The target is small nuclear ribonucleoprotein Sm D3 from Tremellomycetes.

Target sequence: MANLGVPVKLLHESLGHVITVELKTGEMYRGKLMEAEDSLNIALREITVTARDGRVSQLEQVYIRGSMIRFIIVPDLLANAPM

Starting nanobody, numbered sequentially along the chain: QVQLQESGGGLVQAGGSLRLSCAASGNISSFLAVGWYRQAPGKERELVASIYRNGSTDYADSVKGRFTISRDNAKNTVYLQMNSLKPEDTAVYYCAAARRGMIPVGGELLPSYEYWGQGTQVTVSS

Modelled complex:
Amino acid sequence: MANLGVPVKLLHESLGHVITVELKTGEMYRGKLMEAEDSLNIALREITVTARDGRVSQLEQVYIRGSMIRFIIVPDLLANAPM
Amino acid sequence: QVQLQESGGGLVQAGGSLRLSCAASGNISSFLAVGWYRQAPGKERELVASIYRNGSTDYADSVKGRFTISRDNAKNTVYLQMNSLKPEDTAVYYCAAARRGMIPVGGELLPSYEYWGQGTQVTVSS
Repeated sequence: MANLGVPVKLLHESLGHVITVELKTGEMYRGKLMEAEDSLNIALREITVTARDGRVSQLEQVYIRGSMIRFIIVPDLLANAPM
Repeated sequence: QVQLQESGGGLVQAGGSLRLSCAASGNISSFLAVGWYRQAPGKERELVASIYRNGSTDYADSVKGRFTISRDNAKNTVYLQMNSLKPEDTAVYYCAAARRGMIPVGGELLPSYEYWGQGTQVTVSS
């Protein structure tokens, strides 16, 4: 009910879109954002995981605690829109 | 790839006004956020104001009520209207932009400002 802060609301605009999340452990998770909670916990699907050493693996789904997130990259939604 | 160019700085008497402009080479409406920073001599650079792609704004407490950030998407330009200027506002003002990145800090998400202009000097004399 209270405002979520402006950048958190912008994360919610990425629901259904592919995002990239870097964890504090150094892994990169790239997948479709299915859920984003006010506490920054997120659920992704169809994920490509890149480990710190560069090894790549796949996951069907993952739930990531907000406290483990170092960095989030959201899509360029407006740059991709037809004008 | 993105280039930012500030203009509108200058010398002004205390109590006066200036409007800064930040022209971008890219599509400014697609950036997650555009902000203004300032750096006074011997001090750390500080965030003054931000405008987000959904139109929301944020301000440092020291400038609330005096400064207004705005965006003109047709001109690909962000403005900082500075009113009631004080000598303490003297600094180099930098335009900065965050394309897609956010950093969690203290349970909040903040834009990751990665593109920077070269700065414009604002000097407020008593």

All structures and effects on binding described here are computed predictions, not measurements.

## Mutant 1: position 103

The starting nanobody is the first template, the design to beat. What does I103→D in its CDR3 do?

Prediction: The mutant ranks far worse and is dropped. I103 rests against target F71, whereas with aspartate the nanobody cannot be placed reliably. A charge is probably costly in this nonpolar spot.

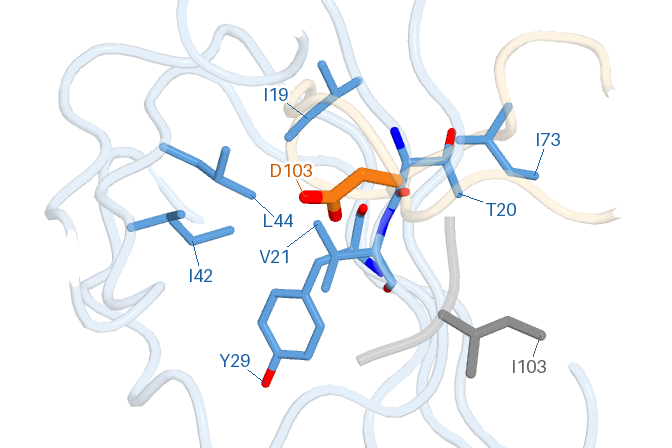
I103→D laid onto the template's pose near target V21, Y29 and I73, with the old side chain gray, the new one orange and target residues blue. Only one of the repeated predictions is pictured each time, with dashes for its possible hydrogen bonds; the text follows the consensus of the predictions, so the two can differ.

## Mutant 2: position 53

How does R53→V in CDR2 compare with the template?

Prediction: It ranks about the same, so arginine stays. R53 forms a salt bridge with target E13 and a hydrogen bond to the backbone of target P75; valine instead lies against target L78 and A79. Binder P104 also reaches target L40, while binder R99 loses its salt bridge to target D76. The new packing may offset the lost polar contacts.

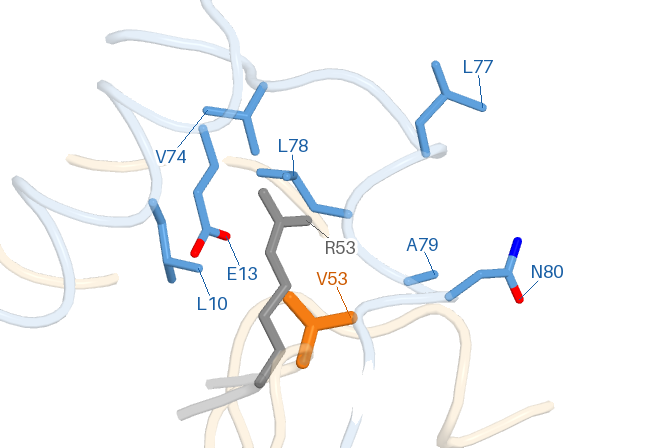
R53→V with target E13, L78 and A79.

## Mutant 3: position 102

What follows from M102→Y in CDR3?

Prediction: The modelled interface deteriorates, and methionine is kept. The backbone hydrogen bond with target I72 survives, but the side chain moves from target L11 to L10 and V74. The pose shifts, separating binder L32 from target L10 and binder R53 from target E13 and P75. The rigid ring seems to fit only by displacing the nanobody.

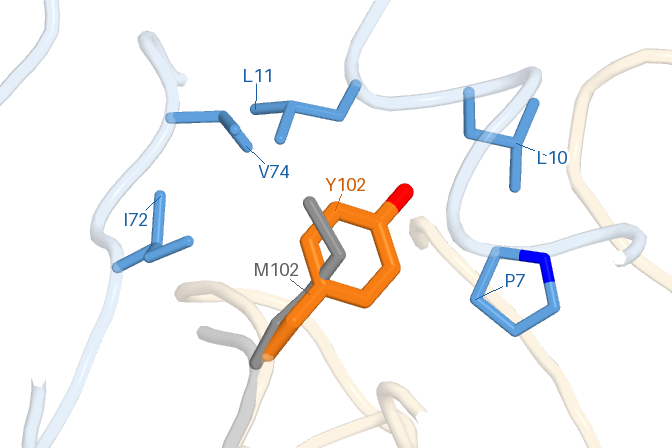
M102→Y with target L10, L11, I72 and V74.

## Mutant 4: position 109

L109→F puts an aromatic ring in CDR3. How does it fare?

Prediction: This mutant is predicted to bind far worse and is set aside. Leucine nestles among target P7, L11, L40 and I72. With phenylalanine no dependable pose emerges, so crowding is only a possible explanation.

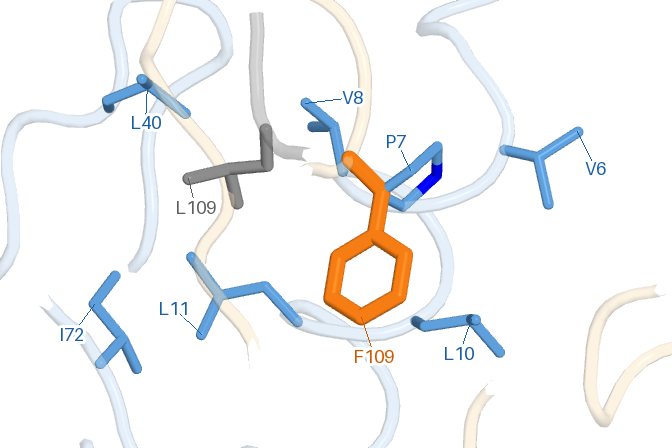
L109→F laid onto the template's pose among target P7, L11, L40 and I72.

## Mutant 5: position 112

What is the effect of S112→P in CDR3?

Prediction: It ranks far worse, leaving the template unchanged. Serine touches target F71, but the proline mutant's placement is uncertain. Proline restricts the backbone and lacks an amide hydrogen, which may disturb the loop's shape.

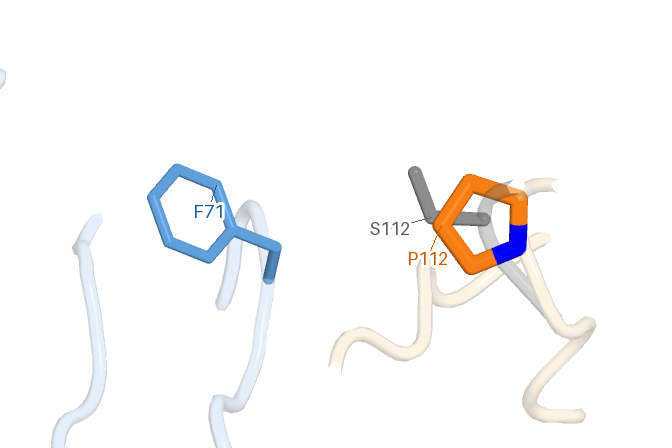
S112→P with target F71.

## Mutant 6: position 101

G101→K adds a long side chain to CDR3. What happens?

Prediction: The modelled interface improves, and this mutant becomes the template. Glycine only grazes target F71 and I72, whereas lysine lies against F71, probably using the hydrocarbon part of its side chain. The gain comes even though binder I103 and S112 lose contact with that ring, and binder R100 with target P75.

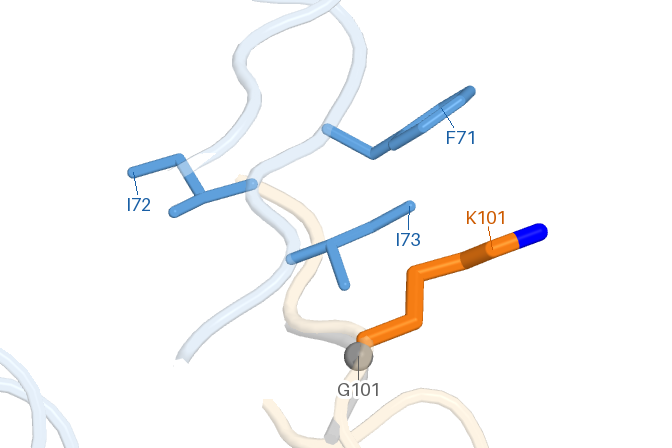
G101→K with target F71, I72 and I73.

## Mutant 7: position 104

How does the K101 template respond to P104→I in CDR3?

Prediction: The mutant is predicted to bind better, and the mutation is carried forward. Proline contacts target I69. Isoleucine keeps that contact, adds target L40 and forms a backbone hydrogen bond with target R70, plausibly through the amide hydrogen that proline lacks. Binder L32 also gains contact with target V74.

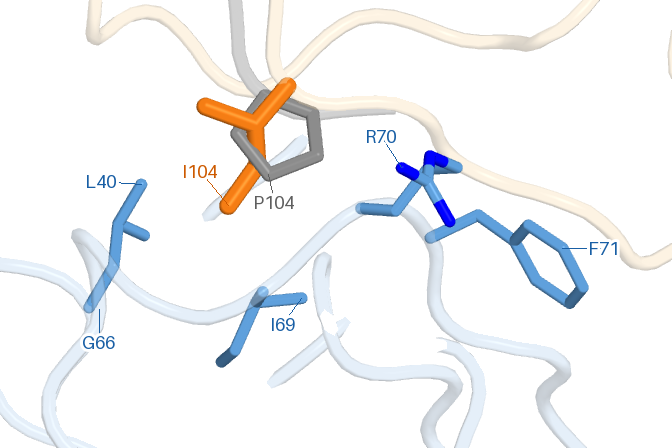
P104→I with target L40, I69 and R70.

## Mutant 8: position 112

With K101 and I104 in the template, what does S112→F do?

Prediction: It ranks better and joins the template. Serine has no consistent target contact at this stage, while phenylalanine reaches target F71, and binder K101 now also touches target I73. Pairing the two aromatic rings likely buries more nonpolar surface.

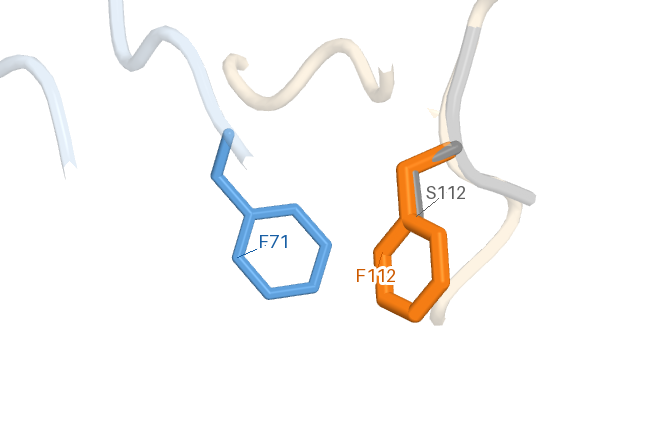
S112→F with target F71.

## Mutant 9: position 58

D58→E lengthens an acidic side chain in CDR2. What results?

Prediction: The ranking is essentially unchanged, and aspartate stays. Neither residue makes lasting contact with the target, so the extra length presumably has little to act on.

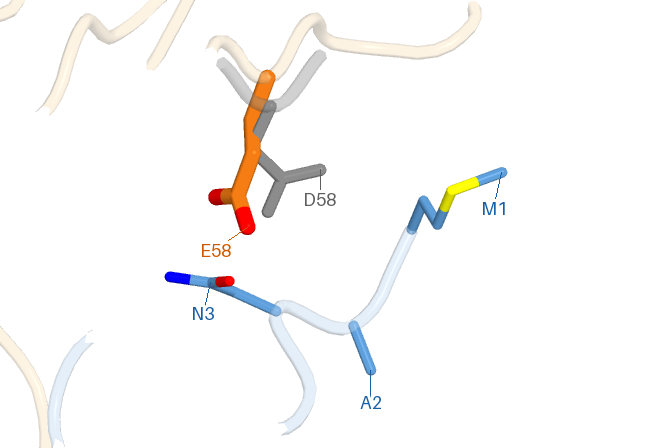
D58→E with target M1, A2 and N3.

## Mutant 10: position 109

Where does L109→P in CDR3 rank?

Prediction: It ranks far worse, so leucine remains. In this template L109 contacts target P7, V8, L11 and L40; the mutant yields no trustworthy pose. Proline is probably too short to fill that space and may also bend the loop.

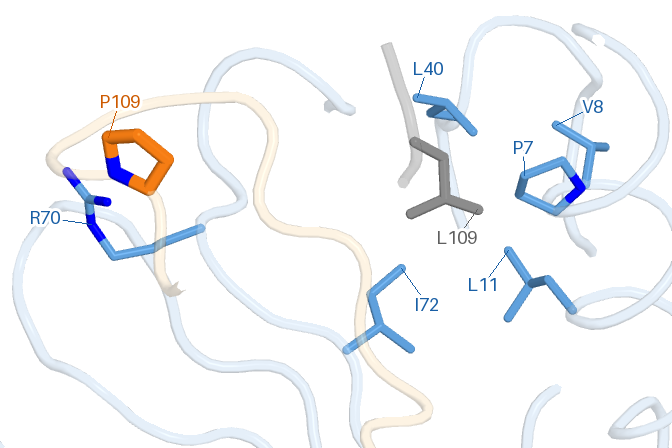
L109→P laid onto the template's pose near target P7, V8, L11 and L40.

## Mutant 11: position 102

M102→I exchanges one nonpolar side chain for another. What is the outcome?

Prediction: The modelled interface deteriorates sharply, and the mutation is dropped. Isoleucine keeps the backbone bond with target I72 but loses methionine's packing against target P7 and L11. Binder L109 also leaves target L11, and binder L32 and R100 each lose a contact with target V74. Together with the tyrosine result, this suggests that the site suits a long, flexible, unbranched chain.

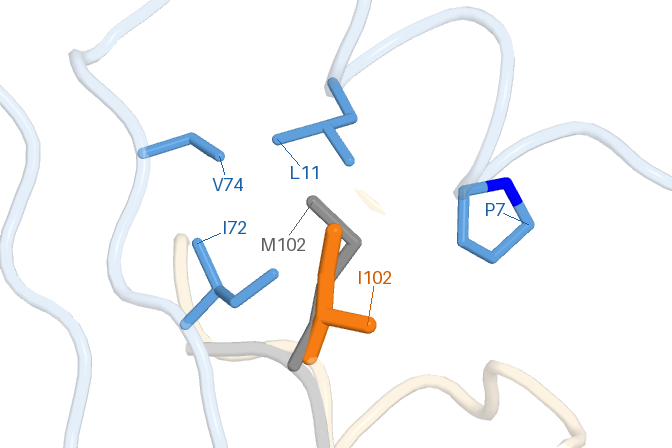
M102→I with target P7, L11 and I72.

## Mutant 12: position 59

What comes of Y59→N in CDR2?

Prediction: The mutant is predicted to bind about as well, and the template stands. Neither tyrosine nor asparagine steadily engages the target, which probably explains why removing the ring matters so little.

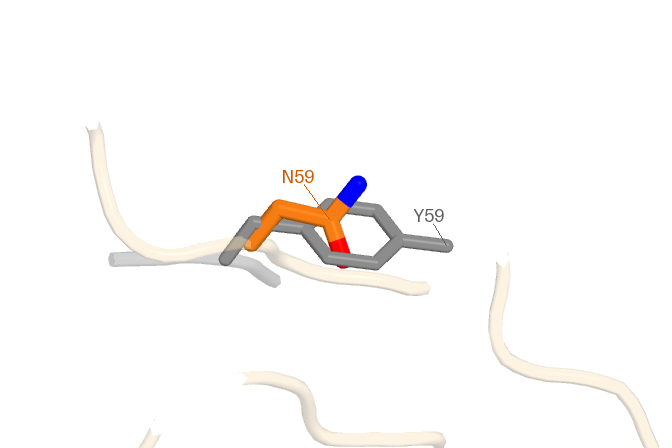
Y59→N, with no target residue near enough to draw.

## Mutant 13: position 109

How does L109→F fare now that the template carries K101, I104 and F112?

Prediction: Again it ranks far worse and is discarded. The ring touches target P7, L11 and L40, as leucine does, but trades target V8 for I72. Binder Y52 loses target P7, and binder M102 loses target L11. The larger residue appears to fit at its neighbours' expense.

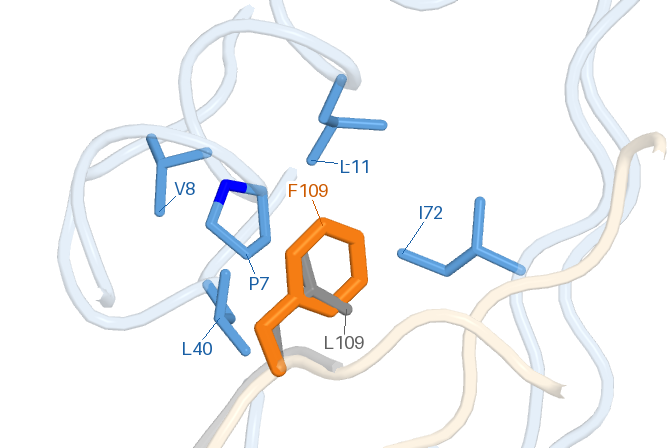
L109→F with target P7, V8, L11, L40 and I72.

## Mutant 14: position 112

F112→Y adds a hydroxyl to the ring. What is its effect?

Prediction: The modelled interface holds steady, and phenylalanine is retained. Both rings sit against target F71, suggesting that the ring supplies the benefit and the hydroxyl is simply tolerated.

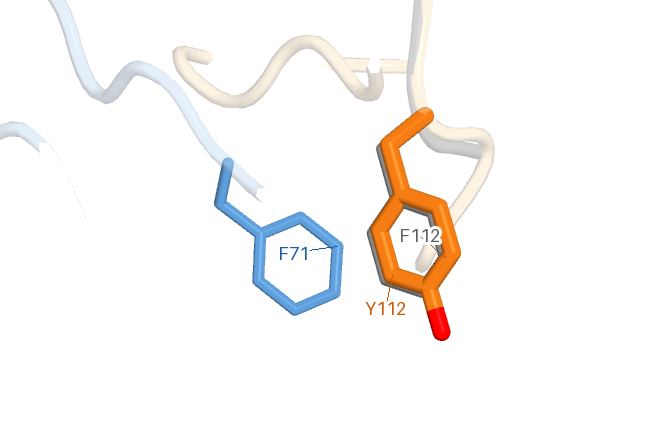
F112→Y with target F71.

## Mutant 15: position 104

What happens when I104→V shortens this CDR3 side chain?

Prediction: The mutant ranks roughly level with the template, which keeps isoleucine. Valine preserves the contacts with target L40 and I69 and the backbone bond with target R70. These shared features seem to matter more than the extra carbon.

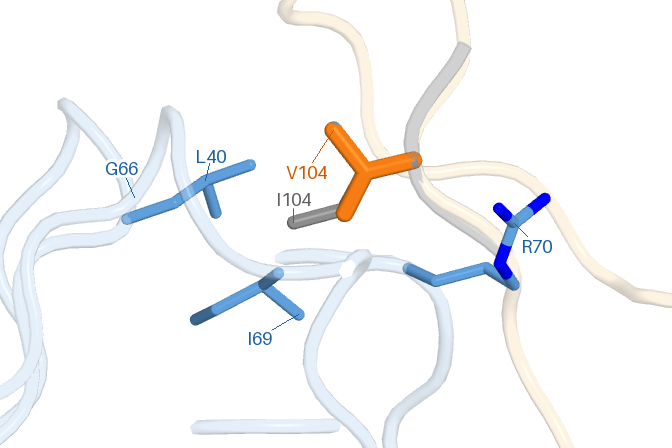
I104→V with target L40, I69 and R70.

## Mutant 16: position 32

What does L32→R in CDR1 do?

Prediction: It is predicted to bind far worse and is not kept. Like leucine, arginine touches target L10 and V74. It adds a hydrogen bond to the backbone of target P75, and binder P111 meets target P7. However, binder Y52, R53 and M102 lose target L10, E13 and L11 respectively. A long, charged residue probably unsettles this nonpolar patch and the nearby salt bridge.

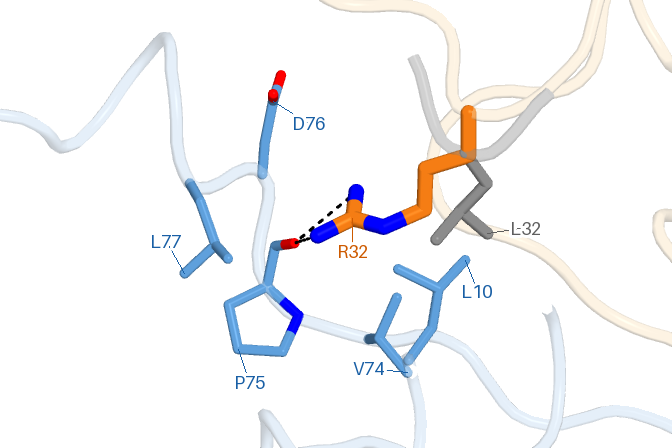
L32→R with target L10, V74 and P75.

## Mutant 17: position 99

How does R99→Y in CDR3 compare?

Prediction: The ranking hardly moves, and arginine stays. Its salt bridge with target D76 gives way to a hydrogen bond and packing from tyrosine. Binder S30 also bonds to that aspartate, while binder R100 loses contact with it. The exchanges appear to balance.

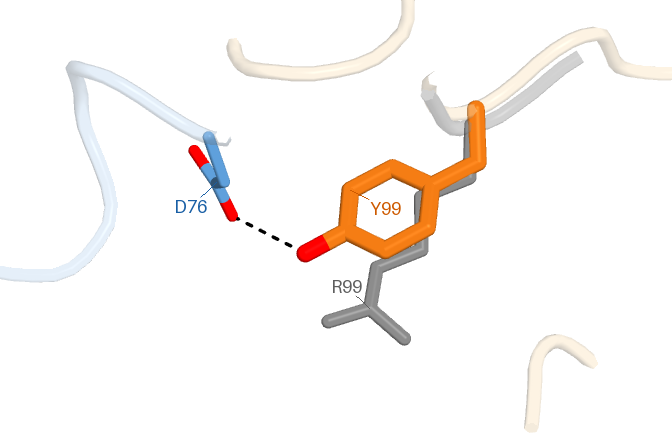
R99→Y with target D76.

## Mutant 18: position 100

R100→D reverses a charge in CDR3. What follows?

Prediction: The mutant ranks worse, so arginine is kept. Aspartate retains contact with target I73 and backbone pairing with target V74, but loses a further hydrogen bond to V74 and the packing against target D76. The salt bridges from binder R53 and R99 break, and binder L32 leaves target V74. New contacts from binder R53 to target P75 and binder P111 to target P7 do not compensate. Repulsion from target D76 is a plausible cause.

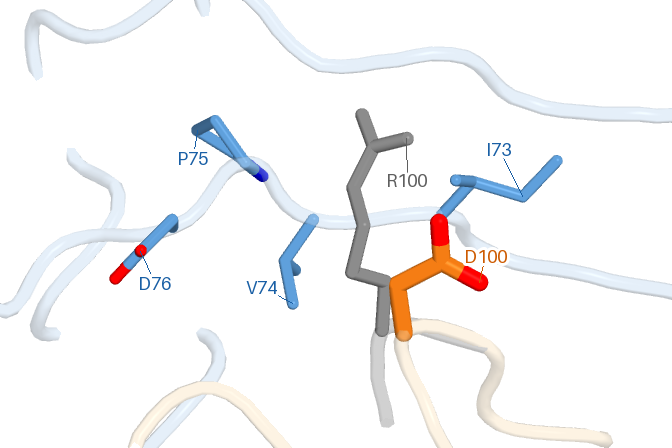
R100→D with target I73, V74 and D76.

## Mutant 19: position 56

What is the result of S56→D in CDR2?

Prediction: Predicted binding stays about the same, and serine remains. Aspartate keeps the contact with target V6 and adds a salt bridge to target K9. The cost of drawing both charges away from water may cancel the gain.

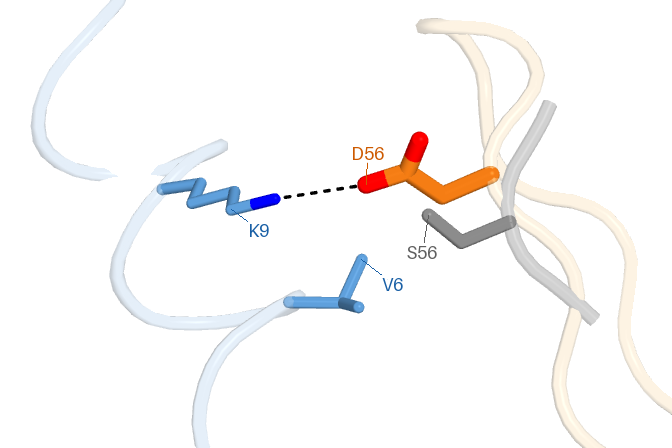
S56→D with target V6 and K9.

## The best design

The best design carries G101→K, P104→I and S112→F. It ranks far better than the starting nanobody, and its interface is modelled with confidence.

Its sequence: QVQLQESGGGLVQAGGSLRLSCAASGNISSFLAVGWYRQAPGKERELVASIYRNGSTDYADSVKGRFTISRDNAKNTVYLQMNSLKPEDTAVYYCAAARRKMIIVGGELLPFYEYWGQGTQVTVSS

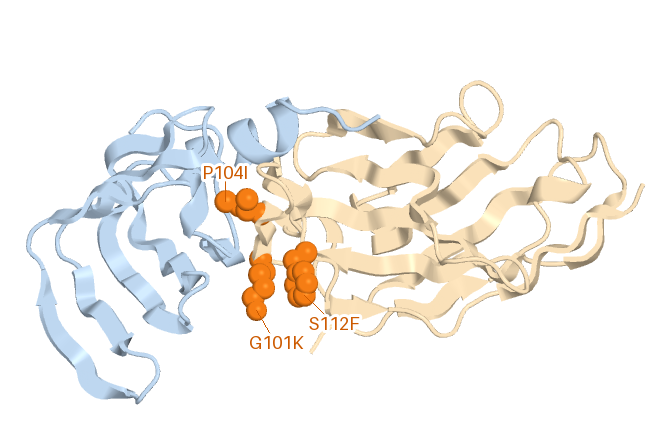
The whole final complex, with the target pale blue, the binder pale orange and the side chains that differ from the start as orange spheres.

## What this target wants

The predictions favor a CDR3 that runs along the target's strand, with the backbone of binder positions 100, 102 and 104 bonded to target V74, I72 and R70. At binder position 104, isoleucine or valine serves better than proline. Around target F71, they favor lysine over glycine at binder 101, isoleucine at 103, and phenylalanine or tyrosine at 112.

Against the target helix bearing P7, L10 and L11, the favored binder residues are methionine at 102 and leucine at 32 and 109. Arginine suits binder 100, beside target D76. Binder positions 53, 56, 58, 59 and 99 each tolerate the one substitution tried, without clear gain.

In the binder, the predictions argue against aspartate at 100 or 103, arginine at 32, proline at 109 or 112, phenylalanine at 109, and isoleucine or tyrosine at 102.